The binder, an antibody Fv, covered a patch of a Hymenobacter thioredoxin where a short helix lies beside several strands and loops. The patch combines hydrophobic side chains with histidines and exposed backbone.

Target sequence: MTFVSQLSPPPHTTDTAVLLVLLPITTNDSRQQHRIRVALEQLQQQLSPAIRVLKIDEATHPAVVHSFHAQQLPACVLVRQGVELWRQQGLPDAENEVALLLSKLTYNDPTCTVS

Starting heavy and light chains: VH: EVQLQQSGTVLARPGTSVKMSCKASGYTFTNYDIHWVKQRPGQGLEWIGSIYPGDGKTNYKQKFKGKAKLTAVTSASTAYMEVNSLTNEDSAVYYCTRSSSLLHFSYWGQGTLVTVSA VL: DIQMTQTTSSLSASLGDRVTIGCRASQDIDDALNWYQQKPDGAVRLLIYYTDLSGSGVPSRFSGSGSGTHFSLTISNLEQEDIGTYFCHQIYSDSLTFGSGTKLEIK

All structures were computed, and each change in binding is a model's estimate of the interface rather than a measurement. Numbering is sequential along each chain. Binder residues are marked heavy or light, and each candidate was compared with the parent sequence, the best design up to that point.

## Candidate 1

Light D30G+I91T replaced a CDR-L1 aspartate that lay against target H61 and a CDR-L3 isoleucine that contacted target V64. Predicted affinity was lower. The complex could not be modelled reliably, so new contacts were unknown. Removing one side chain and making the other polar may have cost useful packing.

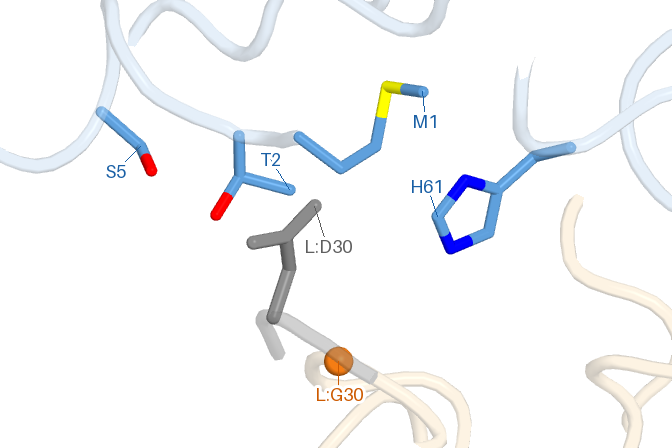
Light D30G near target M1, T2, S5 and H61, with the old side chain gray, the new one orange and target residues blue. Throughout, dashed lines are the polar contacts of just the one model drawn; the description keeps to bonds found in a majority of the models.

## Candidate 2

Light Y49K+Y50L+G55R altered CDR-L2 and the framework beside it. Light Y49 had contacted target V79, Q81 and G82 and hydrogen-bonded to the G82 backbone; light Y50 had met target L54, and light G55 had grazed target Q81. The predicted loss was large, and no dependable binding geometry emerged. Losing two aromatic rings or adding two positive charges could have been responsible.

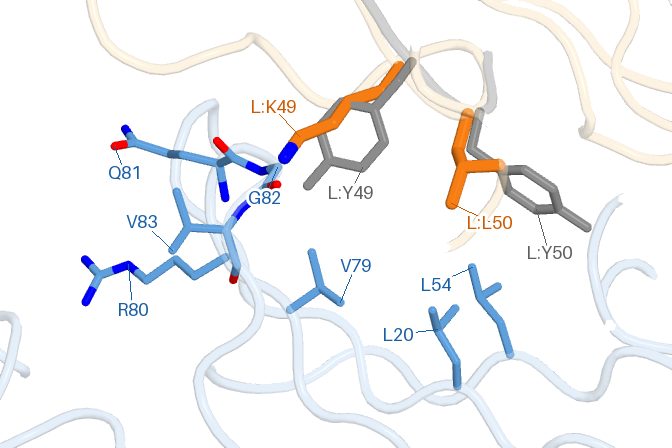
Light Y49K+Y50L, overlaid on the parent's pose, near target L54, V79, Q81 and G82.

## Candidate 3

Light I91V removed one carbon from the side chain touching target V64. The swap was predicted to strengthen binding and entered the parent sequence. Valine kept the V64 contact, while light Y49 lost contact with target V79 and light D52 stopped resting on target H12. These contacts did not explain the gain, although the smaller hydrophobic group may have fitted more easily.

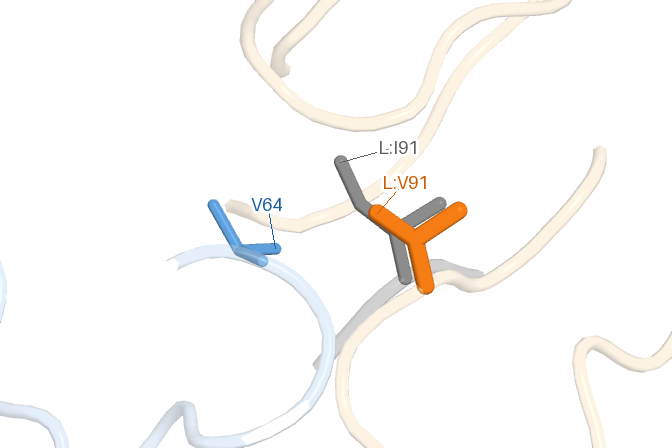
Light I91V beside target V64.

## Candidate 4

Heavy D33F + light S93D replaced a CDR-H1 aspartate hydrogen-bonded to target H69 and a CDR-L3 serine at the fringe of target A63. Predicted affinity was much lower, with the binder's placement left uncertain. Phenylalanine is bulkier and cannot form the aspartate's hydrogen bond, a plausible cause, but the new light-chain charge may also have contributed.

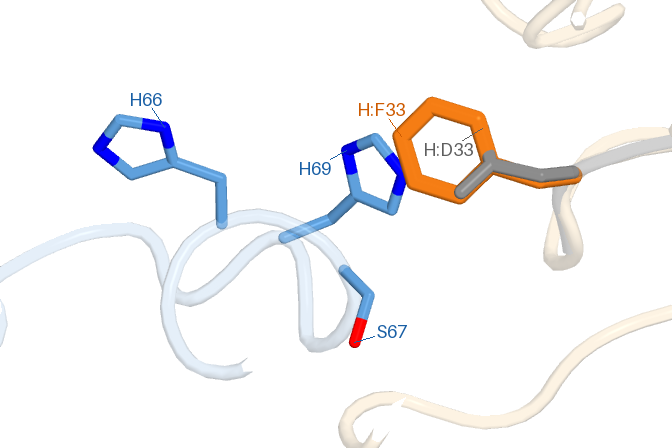
Heavy D33F, overlaid on the parent's pose, near target H66, S67 and H69.

## Candidate 5

Light D94Y+L96T changed two CDR-L3 residues: D94 had only brushed target A63, and L96 had no consistent target contact. The pair gave a predicted gain and was carried forward. Light Y94 lay against target P62 and A63 and hydrogen-bonded to H66, while heavy L102 gained contact with target F68. Light T96 stayed off the target. The tyrosine's reach along the helix offered the likeliest explanation, though neither swap was tested alone.

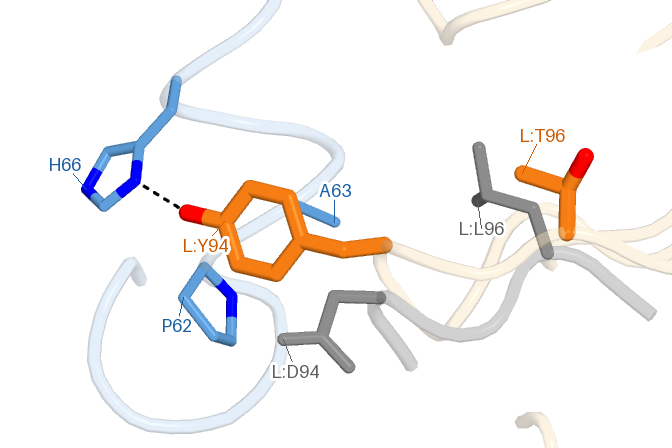
Light D94Y+L96T with target P62, A63 and H66.

## Candidate 6

Heavy H104N replaced a CDR-H3 histidine resting against target G82. Predicted affinity was higher, and the swap was retained. Asparagine formed a hydrogen bond to the G82 backbone. Glycine leaves its main chain accessible, which probably suited a compact amide better than a ring.

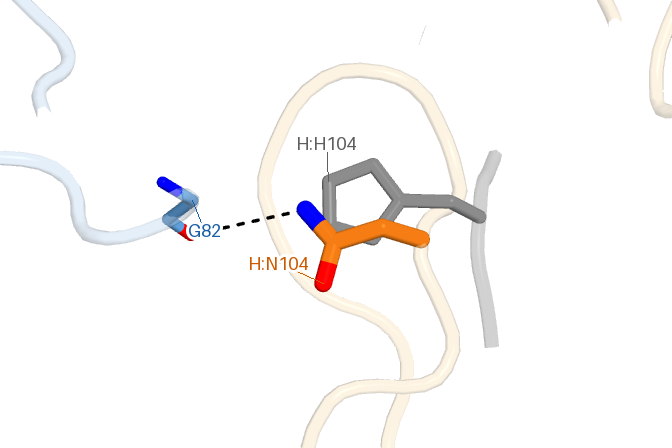
Heavy H104N beside target G82.

## Candidate 7

Heavy L102V shortened a CDR-H3 residue that contacted target L20 and F68. This was predicted to weaken binding. Valine still touched both and added target V64, and light Y94 gained packing against target H66. The contacts therefore did not account for the loss; leucine's longer side chain may have filled the hydrophobic site better.

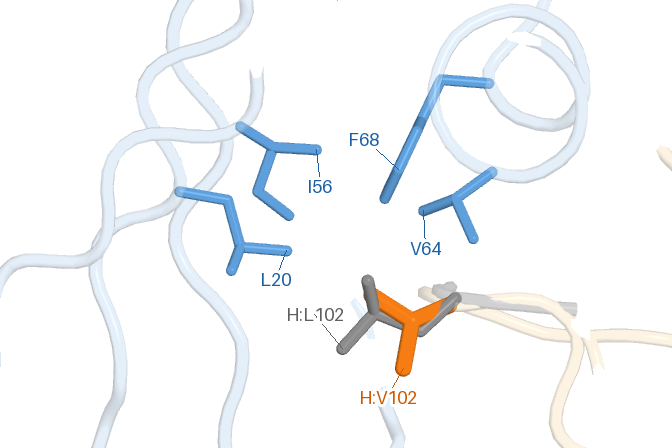
Heavy L102V among target L20, I56, V64 and F68.

## Candidate 8

Light D30I+D52L+Y94N removed three polar interactions with the target: the D30 hydrogen bond to H61, the D52 salt bridge to R52, and the Y94 hydrogen bond to H66, along with that ring's packing. The result was a predicted loss. Light I30 still met target H61, but light L52 had no lasting contact and light N94 hardly reached target A63. Light Y92 also lost its hold on target T60 and H61. New hydrogen bonds from light D31 and Y50 to target H61 apparently did not compensate.

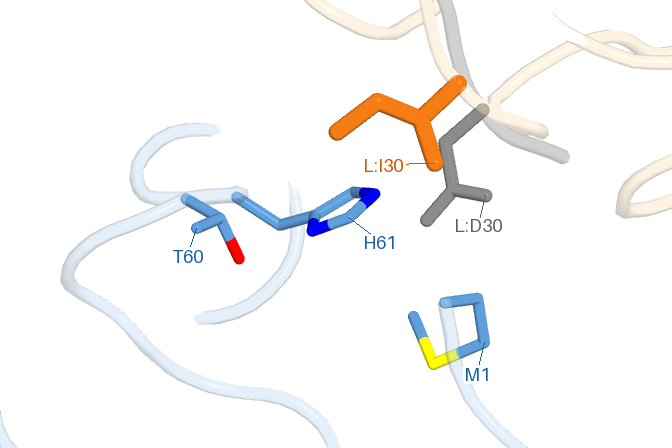
Light D30I near target M1, T60 and H61.

## Candidate 9

Heavy K57E reversed the charge of a CDR-H2 residue with no stable target contact. Predicted affinity was essentially unchanged, and the parent sequence was kept. The glutamate also stayed clear of the target, probably explaining the indifference, although light D30 picked up a contact with target M1.

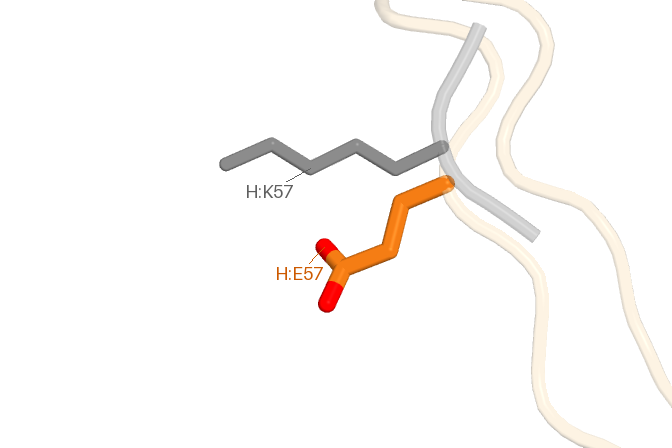
Heavy K57E, with no target residue close enough to be drawn.

## Candidate 10

Heavy D33E + light Y49F+Y92R changed three residues hydrogen-bonded to the target: heavy D33 to H69, light Y49 to the G82 backbone, and light Y92 to the T60 backbone. Together they were predicted to weaken binding greatly. Heavy E33 and light R92 preserved their bonds. Light F49, lacking the hydroxyl, lost its bond and its contact with target V79, and heavy N104 also lost its bond to target G82. Disruption around that glycine was a plausible cause, though no swap was isolated.

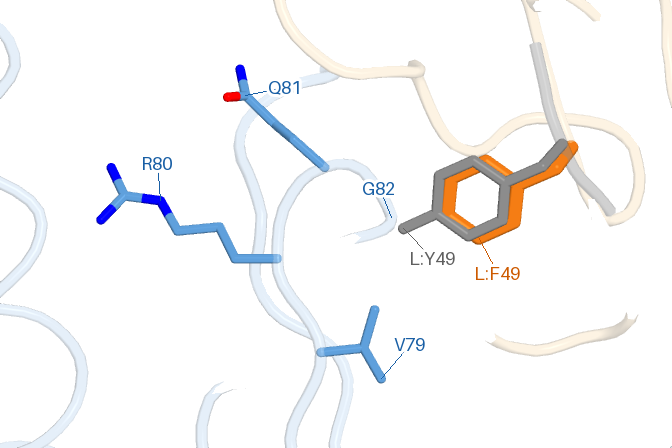
Light Y49F beside target V79, R80, Q81 and G82.

## Candidate 11

Light L53Q put an amide in place of the CDR-L2 leucine lying against target V18. Predicted affinity fell sharply. Glutamine only skimmed target T13, T14, T16, V18 and R52, and light Y92 lost its bond to the target T60 backbone. Despite new contacts from light D30 and Y50 to target M1, the result suggested that V18 needed a close nonpolar partner.

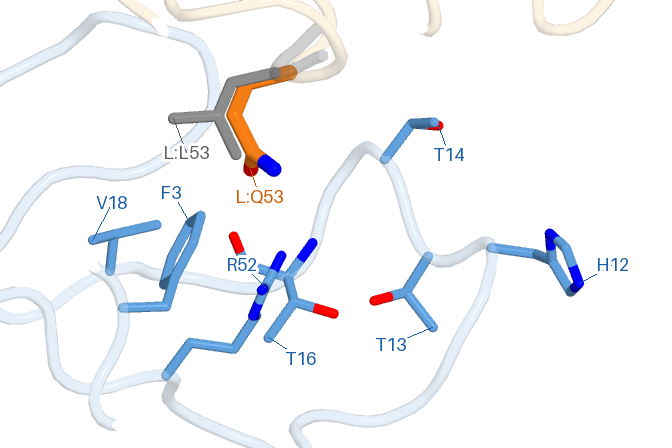
Light L53Q near target T13, T14, T16, V18 and R52.

## Candidate 12

Heavy L102A+L103S + light L53H replaced three leucines. On the target, heavy L102 had covered L20 and F68, heavy L103 had covered A63, V64 and S67, and light L53 had met V18. A large predicted loss followed. Heavy A102 made only glancing contacts, and heavy N104 lost its bond to target G82. Heavy S103 hydrogen-bonded to target S67, while light H53 kept target V18 and bonded to R52. These polar additions probably could not replace the buried hydrophobic surface.

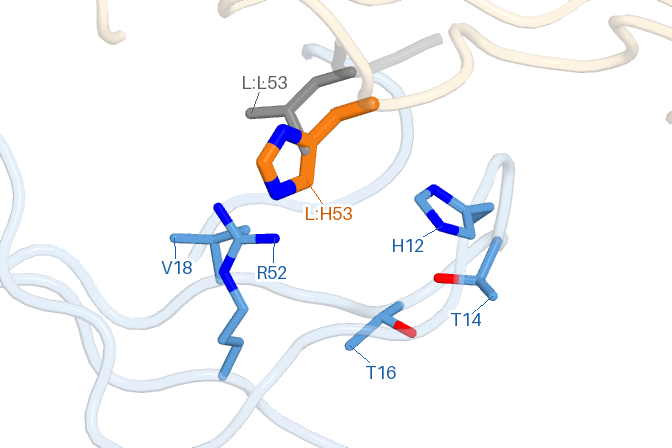
Light L53H near target H12, T14, T16, V18 and R52.

## Candidate 13

Heavy L102V + light Y94E changed the leucine against target L20 and F68 and the tyrosine spanning target P62, A63 and H66. Predicted affinity was far lower. Heavy V102 touched target L20 and V64 but not F68, and light E94 retained only target A63. Because the valine alone had caused a smaller predicted loss, removing the tyrosine probably added to the cost.

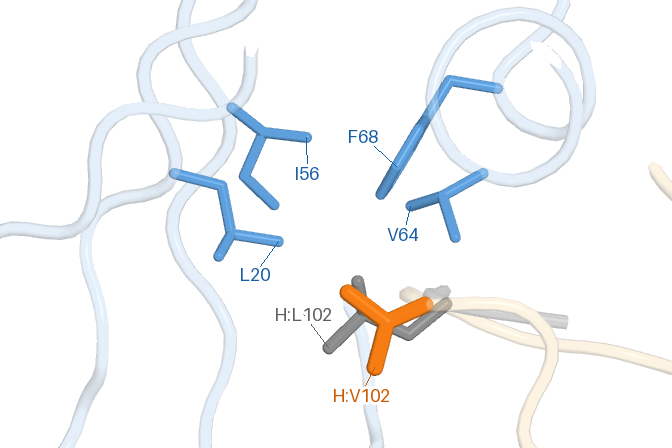
Heavy L102V with target L20, I56, V64 and F68.

## Candidate 14

Heavy S100Q + light D30H+S54I involved three loops. Heavy S100 had scarcely reached target G82, light D30 had hydrogen-bonded to target H61, and light S54 had met target T14 through packing and a backbone hydrogen bond. The combination was predicted to strengthen binding and became the parent sequence.

The pose shifted, and heavy Q100 lay against target G82 and bonded to its backbone. Light H30 contacted target H61 without a hydrogen bond, light I54 made only marginal contacts, and heavy L103 lost target A63. The added bond to G82 may have outweighed these losses, but credit could not be assigned to one swap.

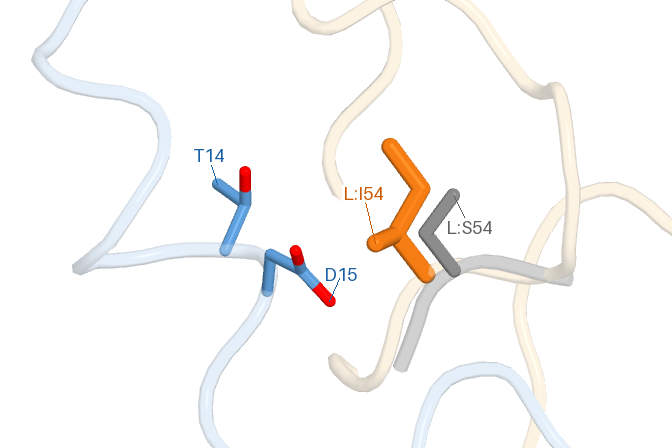
Light S54I near target T14 and D15.

## Candidate 15

Heavy D55N+S101K + light Y94S changed a CDR-H2 aspartate without steady target contact, a CDR-H3 serine against target F68 and V79, and the tyrosine along the target helix. The predicted loss was large. Heavy N55 remained uninvolved, and heavy K101 kept the serine's contacts and reached target E84. Light S94 just grazed target A63, and heavy N104 lost its bond to target G82. The missing ring, crowding by lysine, or both may have been responsible.

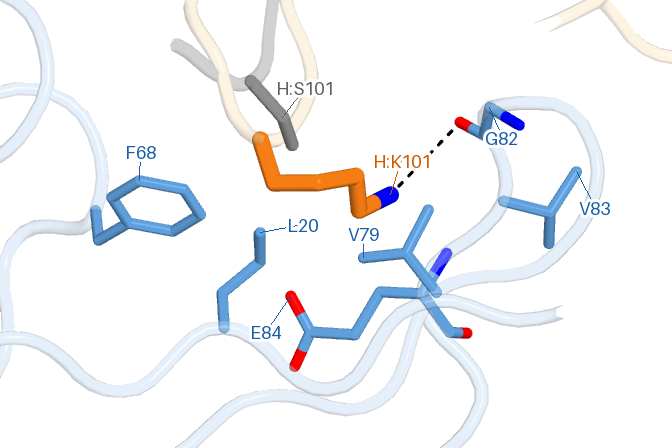
Heavy S101K among target L20, F68, V79, G82, V83 and E84.

## Candidate 16

Heavy Y52E replaced a CDR-H2 tyrosine lying against target H69. Predicted affinity was lower. Glutamate still touched H69, so the contacts alone did not explain the loss, but an aromatic face may suit the histidine ring better.

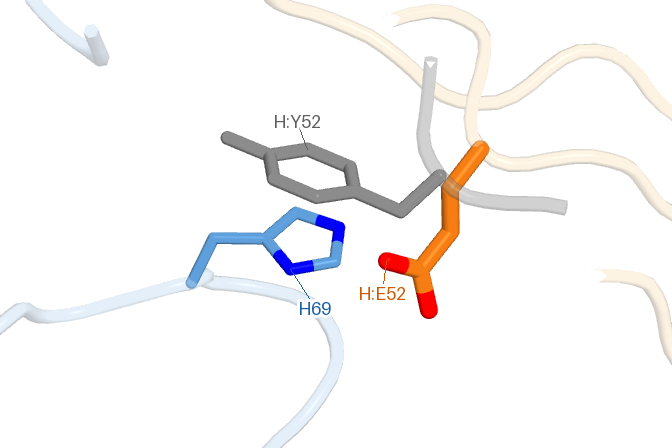
Heavy Y52E beside target H69.

## The final design and the target's preferences

Candidate 14 was the best overall, carrying heavy S100Q+H104N and light D30H+S54I+I91V+D94Y+L96T. Its interface was modelled confidently, and its predicted affinity was far higher than that of the starting design.

Final heavy and light chains: VH: EVQLQQSGTVLARPGTSVKMSCKASGYTFTNYDIHWVKQRPGQGLEWIGSIYPGDGKTNYKQKFKGKAKLTAVTSASTAYMEVNSLTNEDSAVYYCTRSQSLLNFSYWGQGTLVTVSA VL: DIQMTQTTSSLSASLGDRVTIGCRASQDIHDALNWYQQKPDGAVRLLIYYTDLIGSGVPSRFSGSGSGTHFSLTISNLEQEDIGTYFCHQVYSYSTTFGSGTKLEIK

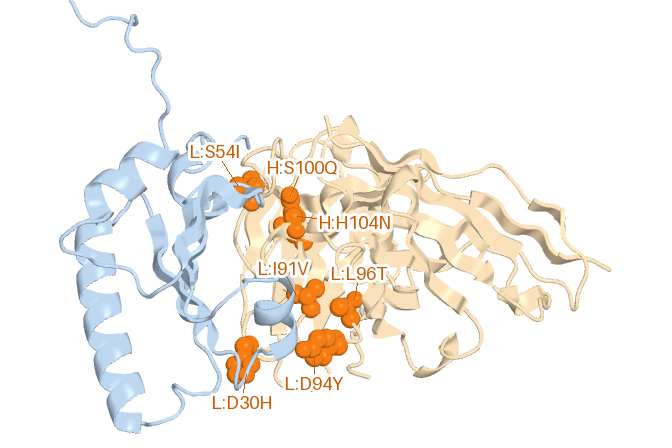
The whole final complex, with the target pale blue, the binder pale orange and side chains that differ from the start as orange spheres.

The predictions favored nonpolar side chains of suitable size: leucine at heavy 102 against target L20 and F68, leucine at light 53 against target V18, and valine at light 91, near target V64. They favored an amide at heavy 104 to bond with the target G82 backbone, and tyrosine at heavy 52 against target H69.

Evidence from combined swaps, and so less certain, supported tyrosine at light 94 along target P62, A63 and H66, and heavy Q100 and light Y49 as further partners for target G82. The best design also kept heavy L103 on the target helix, heavy D33 bonded to target H69, light Y92 bonded to target T60, and light D52 paired with target R52.

The predictions argued against shortening heavy L102, making light L53 polar, trading interface tyrosines for small or charged residues, and disturbing the hydrogen bonds to target G82. Extra contacts elsewhere did not make up for such changes.